# Substitutions in a Nanobody against a BlaI/MecI/CopY Family Transcriptional Regulator

The target was a BlaI/MecI/CopY family transcriptional regulator from *Clostridioides difficile*, and the binder was a nanobody. Residues are numbered sequentially along each chain as shown.

Target sequence: MCLKKLSKLELVIMKFIWNLDIKTNSYEIIDYMKEEHNLPEKVALKTLSKLSKKRFLYVQETGKCMYYTVAIKEKAYLKLFFKRFCTFLDINSKYAFSF

Starting nanobody, the first reference: QVQLVESGGGLVQAGDSLRLSCAASGRTSDIAVMAWFRQAPGKEREFVAAIFLIFESAYYADSVRGRFTISKDNAKNTVNLRMNSLKSEDTAIYYCAAVLYENLYGGDTSRRALYWGQGTQVTVSS

The predicted pose of the binder on its target:
Amino acid sequence: MCLKKLSKLELVIMKFIWNLDIKTNSYEIIDYMKEEHNLPEKVALKTLSKLSKKRFLYVQETGKCMYYTVAIKEKAYLKLFFKRFCTFLDINSKYAFSF
Amino acid sequence: QVQLVESGGGLVQAGDSLRLSCAASGRTSDIAVMAWFRQAPGKEREFVAAIFLIFESAYYADSVRGRFTISKDNAKNTVNLRMNSLKSEDTAIYYCAAVLYENLYGGDTSRRALYWGQGTQVTVSS
Repeated sequence: MCLKKLSKLELVIMKFIWNLDIKTNSYEIIDYMKEEHNLPEKVALKTLSKLSKKRFLYVQETGKCMYYTVAIKEKAYLKLFFKRFCTFLDINSKYAFSF
Repeated sequence: QVQLVESGGGLVQAGDSLRLSCAASGRTSDIAVMAWFRQAPGKEREFVAAIFLIFESAYYADSVRGRFTISKDNAKNTVNLRMNSLKSEDTAIYYCAAVLYENLYGGDTSRRALYWGQGTQVTVSS
């Protein structure tokens, strides 16, 4: 199954989680998104749900906390990102020359 | 809208180094990739180097790998191309380009816009 595309916001959250390289609770992610990106708590939680549905994160409920672990590593997603760019480059290079 | 302005081009001798800069303005927070292309007279425009901004990952054409370095200035919306060990084959107009997240990830390529700068001439004489 192909990796699903991430929105800009989803990618910002994933980059934070990838940089931590540990199990991360929702409070840490919410605080980061609020402090660094002025993102409301509800939006951050909705984005985490989307990332879990896209299978980028495993989620575990423990008591009243949600914990997230990485399901798709950064290197794996970077390969897809680069492949998309190369495809985009081929299309736009030919178009830009207007042959 | 994104505006790109290249600088740093000029006439140099083979073996010299040169540093190109590309300053971005406008919707700079939406830029996913910044890249350099070049076009020699009578040739097709070719890819030189790219940097994926959120990952800070750099990629190079084989012809420049090991000689050129693309980097991001975190404090400014500026991307630099450091060109070492220049050869006459490197003579070209160098173009800065930018790709927005929406163009790369949206699947809709009707704009298929790389945003382009005006270009800066690099001439390497023997």

All structures and binding effects described here were computed from models, and none has been tested by experiment.

## 1. V to H at position 33, I to Y at 54, Y to D at 101

The first mutant changed three binder loops. In the reference, V33 in CDR1 rested against target F85, I54 in CDR2 covered L11 and V12, and Y101 in CDR3 lay over K8 and L11. Together, the substitutions were predicted to diminish binding, and the reference was kept. The model did not settle on a reliable arrangement, so the new contacts are unknown. One likely factor is that histidine is more polar than valine and less suited to the face of F85.

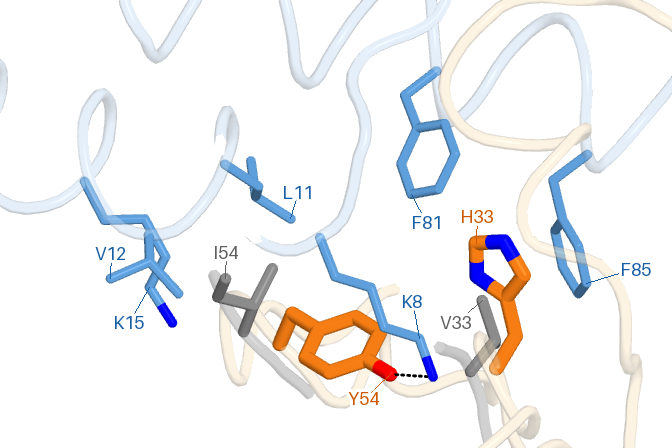
Close-up of V to H at position 33 and I to Y at position 54, with the old side chains in gray, the new ones in orange and target residues including L11, V12 and F85 in blue. Each close-up shows one of several predicted models, with close polar atoms joined by dashes; only those that persist from model to model count as bonds in the text.

## 2. F to G at position 55, R to S at 112

F55 in CDR2 filled a pocket lined by target L11, W18, E74, Y77 and L78. R112 in CDR3 made only marginal contact with F88. This mutant was predicted to bind more weakly than the reference, which stayed in place. No trustworthy placement was obtained for either new residue. Glycine has no side chain, so it probably left the largely nonpolar pocket around W18 unfilled.

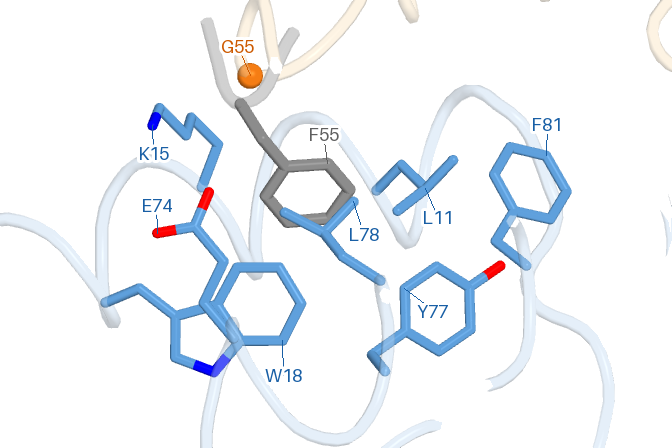
Close-up of F to G at position 55, with target residues L11, W18, E74, Y77 and L78.

## 3. D to L at position 30, V to L at 33, Y to S at 101

Here D30 in CDR1 lay at the edge of target K8, V33 sat against F85, and Y101 covered K8 and L11. The combination was predicted to be deleterious, and none of it was carried forward. The predicted complex was too uncertain to assign new contacts. Serine is much smaller than tyrosine, which may have left K8 and L11 poorly covered, but the three effects cannot be separated.

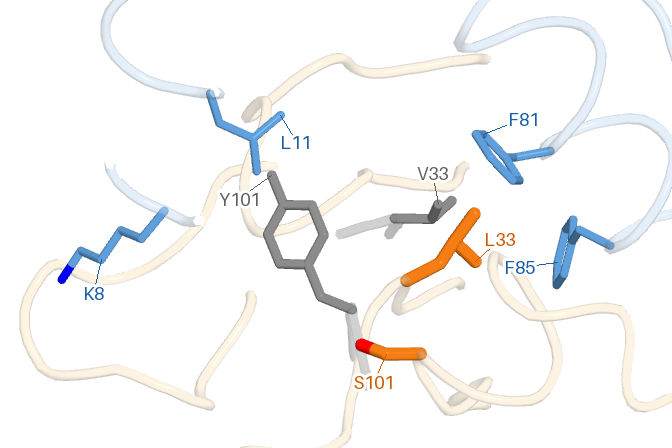
Close-up of V to L at position 33 and Y to S at position 101, with target residues K8, L11, F81 and F85.

## 4. V to N at position 99, Y to L at 105

Both substitutions fell in CDR3, where V99 touched target F88 and Y105 touched F81. Relative to the reference, the mutant was predicted to bind more weakly, so the reference did not change. The modelled interface was again unreliable. Asparagine brings a polar group to a spot where valine had met an aromatic ring, a plausible cost, although the change at position 105 may also have contributed.

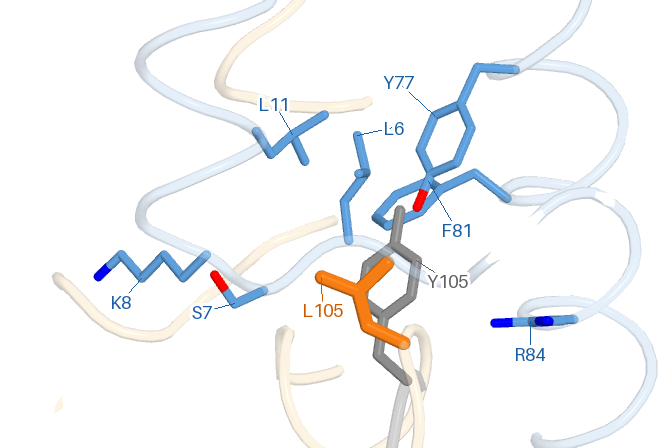
Close-up of Y to L at position 105, with target residues including L6, Y77, F81 and R84.

## 5. I to A at position 54, N to F at 103, R to H at 112

I54 covered target L11 and V12, N103 lay against F88, and R112 grazed the same phenylalanine. The three substitutions were predicted to diminish binding, and the reference was retained. No dependable set of new contacts emerged. Alanine offers less nonpolar surface than isoleucine for L11 and V12, which may explain part of the loss. Why a phenylalanine near F88 gave no net benefit is not clear from the model.

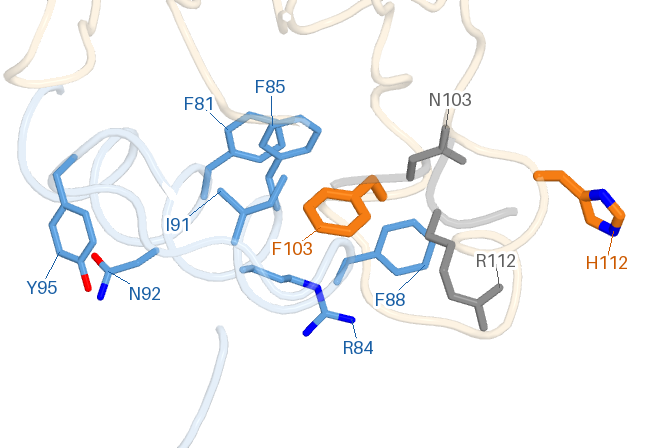
Close-up of N to F at position 103 and R to H at position 112, with target residues including F85, F88, I91 and N92.

## 6. A to I at position 50, F to Y at 55, L to M at 114

A50 in CDR2 touched target F85. F55 occupied the pocket formed by L11, W18, E74, Y77 and L78, and L114 in CDR3 skimmed F88. As a set, these substitutions were predicted to be deleterious, and the reference stood. The binding arrangement could not be predicted with confidence. The bulkier isoleucine may have crowded the space beside F85, but the mutant does not isolate this from the other two changes.

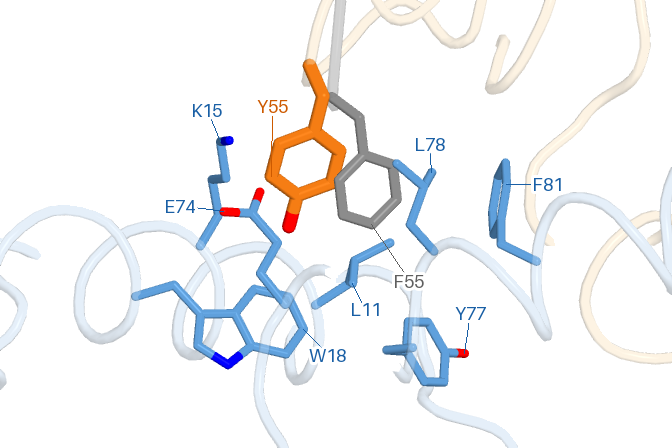
Close-up of F to Y at position 55, with the mutant laid onto the earlier design's pose, showing target residues including L11, W18, Y77 and L78.

## 7. I to Y at position 54, Y to W at 101, L to W at 104

I54 met target L11 and V12, and Y101 met K8 and L11. L104, near the tip of CDR3, sat among F81, F85 and F88 while its backbone hydrogen-bonded to R84. The mutant was predicted to bind more weakly than the reference and was set aside. The binder moved in the model: Y54 and W101 lost steady contact with the target, and W104 kept only F81. F52, V99 and N103 also lost contacts with the phenylalanines. Added aromatic bulk may have forced this shift.

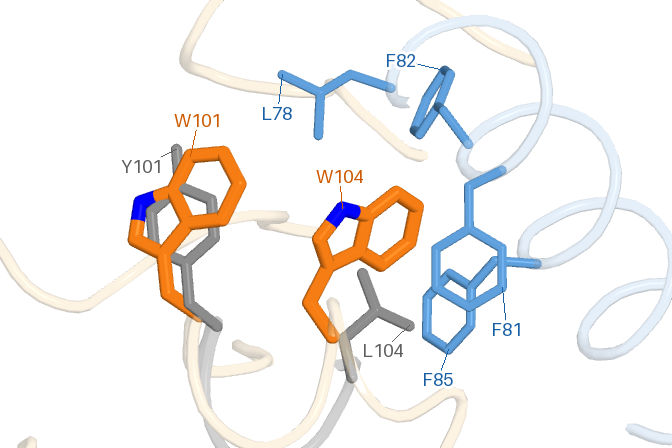
Close-up of L to W at position 104 and Y to W at position 101, with the old binder laid onto the new pose, showing target residues L78, F81, F82 and F85.

## 8. Y to R at position 59, L to I at 104, R to E at 111

Y59 in CDR2 lay against target F82. L104 contacted F81, F85 and F88, with its backbone bonded to R84, while R111 in CDR3 had no steady contact. The mutant was predicted to bind more tightly, and all three substitutions were carried into a new reference. R59 touched both F82 and F99, I104 kept F81, F85 and the backbone bond, and E111 came to the edge of N92. Elsewhere, the I54 backbone bonded to K15 and Y105 reached L3, although F52 and F55 gave up some contacts. The long arginine side chain may have helped by reaching F99, but no single change can be credited.

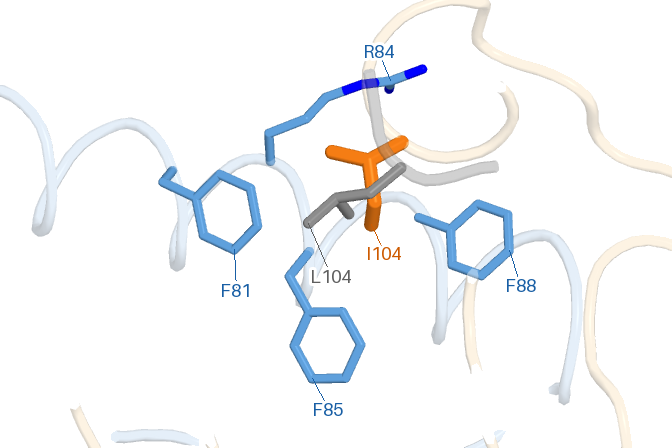
Close-up of L to I at position 104, with target residues F81, R84, F85 and F88.

## 9. F to M at position 55, D to Q at 108

In the new reference, F55 contacted target L11, K15, W18 and L78, and D108 in CDR3 lay at the margin of F88 and N92. The pair of substitutions was predicted to boost binding, and both were kept in the next reference. M55 settled against K15, W18, E74 and L78, while Q108 only brushed I91. Two salt bridges also appeared, D30 with K8 and E56 with K15. Methionine is nonpolar and flexible, so it could plausibly fill this pocket while leaving room for neighbors to adjust.

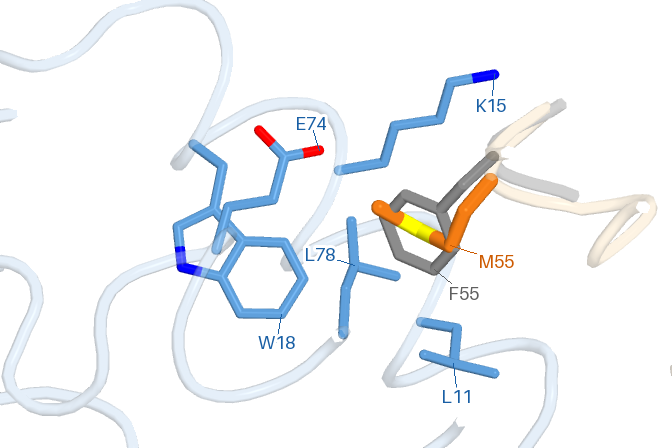
Close-up of F to M at position 55, with target residues L11, K15, W18, E74 and L78.

## 10. M to N at position 55, Y to E at 105, Q to V at 108

M55 held the pocket of K15, W18, E74 and L78. Y105 was an anchor: it touched target L3, K5 and F81, hydrogen-bonded to Y77, and bonded through its backbone to R84. Q108 was marginal, near I91. The mutant was predicted to bind far more weakly, and the reference was unchanged. Its new contacts could not be defined. Asparagine and glutamate are both polar and lack the nonpolar surface of the residues they replaced, which probably mattered more than any attraction between E105 and K5.

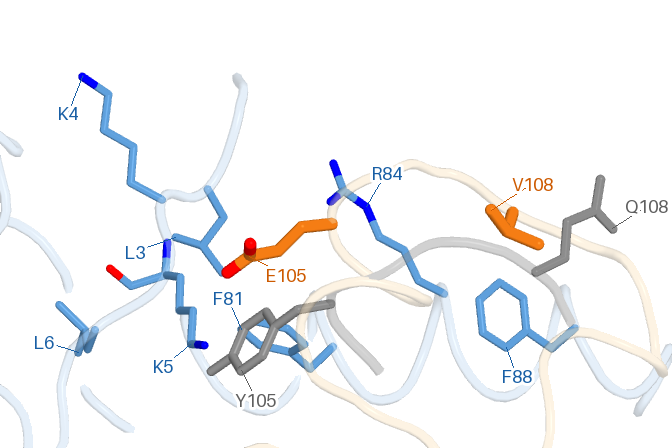
Close-up of Y to E at position 105 and Q to V at position 108, with target residues including L3, K5, F81 and R84.

## 11. Y to T at position 101, L to F at 114

Y101 rested on target K8 and L11, and L114 on F88 and L89. Binding was predicted to fall sharply, so neither substitution was adopted. F114 kept both of its predecessor's contacts, whereas T101 touched only K5. The CDR1 links to K8, a backbone hydrogen bond from S29 and the salt bridge from D30, were also lost. The small threonine probably could not replace tyrosine's cover over K8 and L11.

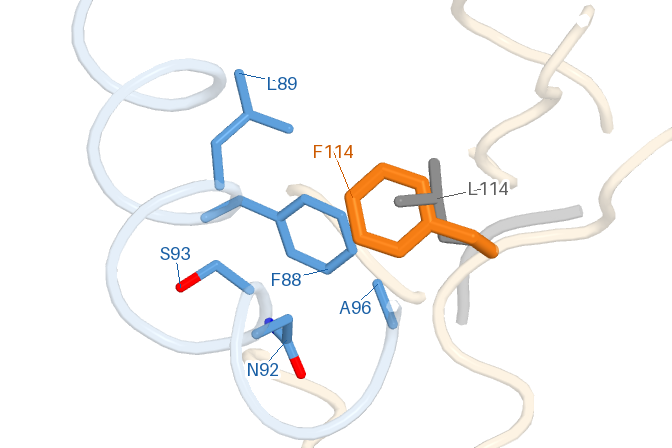
Close-up of L to F at position 114, with target residues F88, L89, N92, S93 and A96.

## 12. I to Q at position 54, E to Y at 56, S to E at 57

All three positions lie in CDR2. I54 contacted target K8 and L11 and bonded through its backbone to K15, E56 formed a salt bridge with K15, and S57 touched L78. The mutant was predicted to be strongly deleterious and was not carried forward. The binder shifted, leaving Q54 at the edge of L78, Y56 without steady contact and E57 against F82. Replacing the acidic E56 removed its charge pairing with K15, a likely contributor, though not one this mutant isolates.

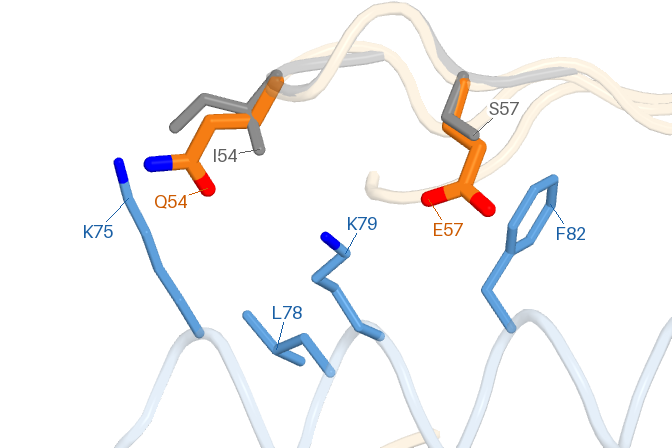
Close-up of I to Q at position 54 and S to E at position 57, with the old binder laid onto the new pose, showing target residues K75, L78, K79 and F82.

## 13. A to M at position 50, Q to F at 108

A50 sat against target F85, and Q108 had only slight contact with I91. The mutant was predicted to bind more weakly than the reference, which remained in use. This happened even though M50 touched F82 as well as F85, and F108 reached R84 and F88. At the same time, I104 lost F85 and L114 lost L89. The larger side chains may have displaced these neighbors, but the contacts alone do not settle the matter.

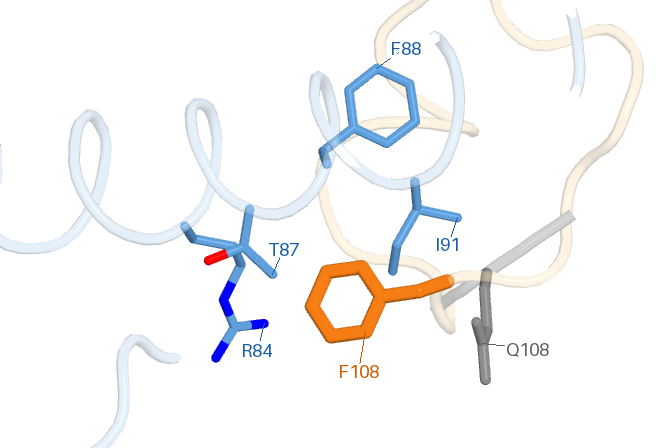
Close-up of Q to F at position 108, with target residues R84, T87, F88 and I91.

## 14. Y to F at position 101, Y to R at 105

Y101 covered target K8 and L11. Y105 contacted L3, K5 and F81, hydrogen-bonded to Y77, and bonded through its backbone to R84. Together, the substitutions were predicted to weaken binding greatly, and the reference was kept. F101 retained its predecessor's contacts. R105 turned to K5, L6 and S7, with a backbone bond to K5, and the I104 backbone bond to R84 disappeared. Placing a positive arginine beside the positive K5 was probably unfavorable.

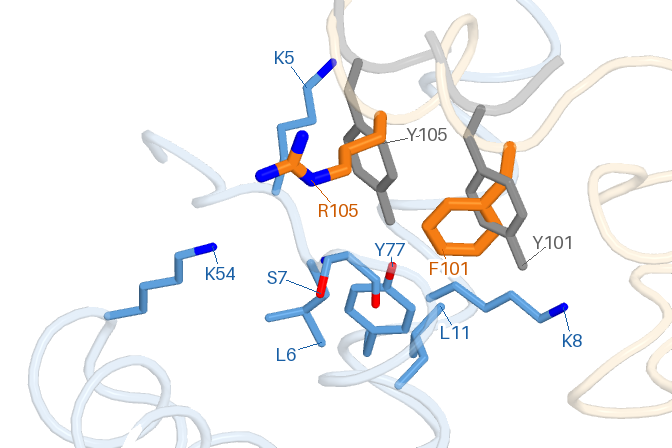
Close-up of Y to R at position 105 and Y to F at position 101, with target residues including K5, L6, K8, L11 and Y77.

## 15. Y to W at position 105, S to T at 110

The same Y105 anchor was replaced by a larger aromatic residue, alongside a change at S110 in CDR3, which had no steady contact. The mutant was predicted to be neutral, and the reference stayed as it was. W105 touched target K5 and R84 and kept the backbone bond to R84, but lost the hydrogen bond to Y77. T110 remained without steady contact, Y101 gained K5, and I104 lost its backbone bond. Tryptophan's aromatic surface may have compensated for the lost contacts.

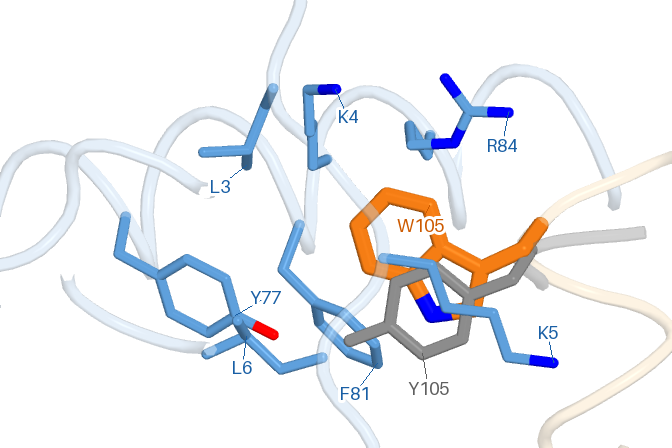
Close-up of Y to W at position 105, with target residues including L3, K5, Y77, F81 and R84.

## 16. F to R at position 52, I to M at 54, L to S at 114

F52 in CDR2 lay across target L11, L78, F81 and F82. I54 met K8 and L11, with a backbone bond to K15, and L114 met F88 and L89. This mutant was predicted to bind far more weakly, and nothing was carried forward. The resulting arrangement remained unresolved. A charged arginine is poorly matched to the nonpolar patch that F52 had covered, although the other two substitutions may share the blame.

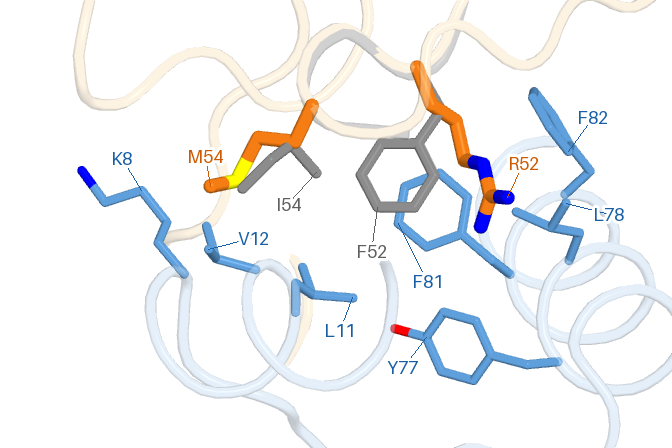
Close-up of F to R at position 52 and I to M at position 54, with the mutant laid onto the earlier design's pose, showing target residues including L11, L78, F81 and F82.

## 17. F to V at position 52, R to K at 59

F52 again spanned target L11, L78, F81 and F82, while R59 lay against F82. The two substitutions were predicted to diminish binding, so the reference held. V52 kept F81 and F82 but lost L11 and L78, and K59 still touched F82. M55 moved from K15 toward L11 and Y77, and the I54 backbone bond to K15 was lost. Valine is probably too small to span the surface that phenylalanine covered.

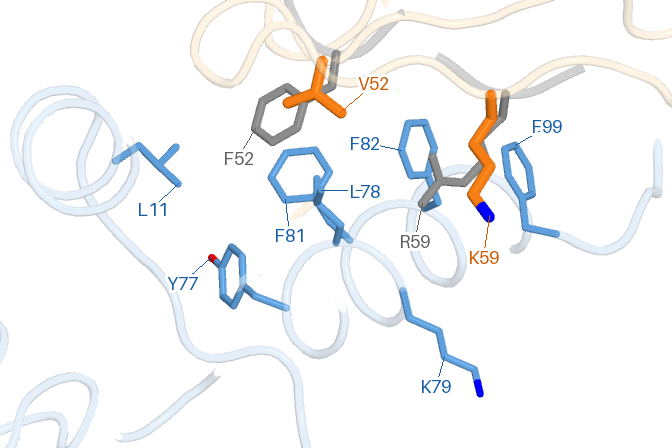
Close-up of F to V at position 52 and R to K at position 59, with target residues including L11, L78, F81 and F82.

## 18. V to M at position 33, L to G at 100, A to N at 113

V33 contacted target F81 and F85. In CDR3, L100 had no steady contact, and A113 touched F88 and N92. The combination was predicted to be beneficial, and all three substitutions entered a new reference. M33 kept F81 and F85 and added F82. G100 remained without contact, N113 lost the contacts of A113, and the D30 salt bridge with K8 was gone. The longer methionine may have outweighed these losses through its broader nonpolar contact, though its effect was not tested alone.

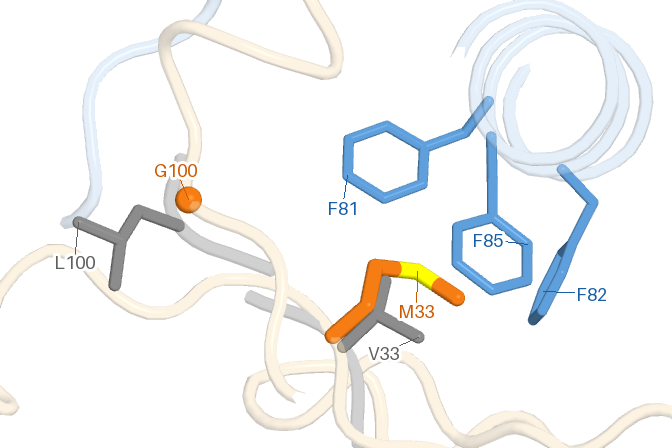
Close-up of V to M at position 33 and L to G at position 100, with target residues F81, F82 and F85.

## 19. A to G at position 50, R to Y at 59, R to K at 112

A50 touched target F85, R59 touched F82 and F99, and R112 had no steady contact. Binding was predicted to be about the same, and the reference was not replaced. G50 made no steady contact, while Y59 stayed on F82 and hydrogen-bonded through its side chain to the backbone of L78. K112 remained uninvolved. Framework residues F37 and F47 gained contacts with the phenylalanines, but F52 lost F82 and I104 lost R84. These gains and losses may roughly have canceled.

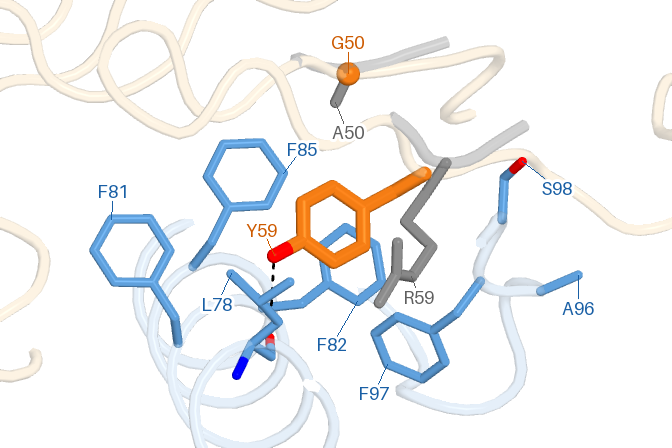
Close-up of R to Y at position 59 and A to G at position 50, with target residues including L78, F82, F85 and F97.

The mutant from section 18 was therefore the best design overall, and was predicted to bind far more tightly than the starting nanobody. It combined M33, M55, R59, G100, I104, Q108, E111 and N113.

Final design: QVQLVESGGGLVQAGDSLRLSCAASGRTSDIAMMAWFRQAPGKEREFVAAIFLIMESARYADSVRGRFTISKDNAKNTVNLRMNSLKSEDTAIYYCAAVGYENIYGGQTSERNLYWGQGTQVTVSS

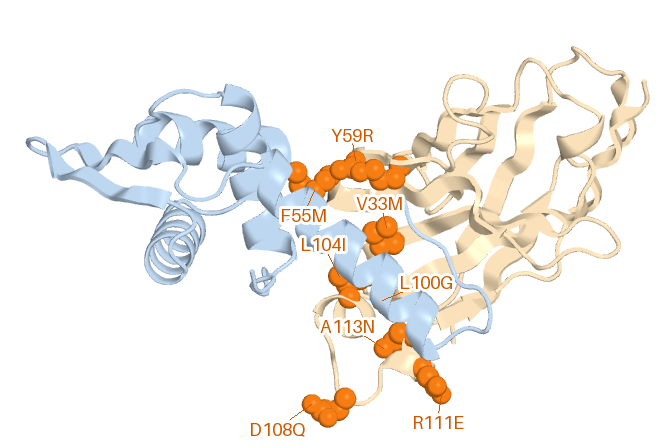
The whole final complex, with the target in pale blue, the binder in pale orange and the side chains that differ from the start shown as orange spheres.

## What this target wants from a binder

The predictions favor a largely nonpolar binder surface against the target's phenylalanine-rich helix, F81 to F88, and the neighboring L11, W18 and L78. Position 52 favors a broad aromatic residue, since both valine and arginine accompanied losses. Position 54 favors isoleucine over every alternative tried, although always in combination. Position 55 favors methionine; glycine, asparagine and tyrosine all appeared in weaker mutants.

At position 33, methionine appeared in a stronger mutant, while histidine and leucine did not. Position 50 favors a small residue: isoleucine and methionine accompanied losses, whereas glycine was tolerated. In CDR3, position 104 favors isoleucine over bulky tryptophan, and position 101 favors the original tyrosine. Position 105 favors an aromatic residue, either tyrosine or tryptophan, with leucine, glutamate and arginine all in weaker mutants.

Charge appears to help mainly at the edges. E56 can pair with K15, and R59 can lie along F82 and F99, though tyrosine at 59 was also tolerated. The predictions advise against polar or charged residues in the nonpolar center, positive charge beside K5, and extra bulk where the fit is already close. Because most substitutions were tested together, these preferences are working hypotheses, not isolated effects.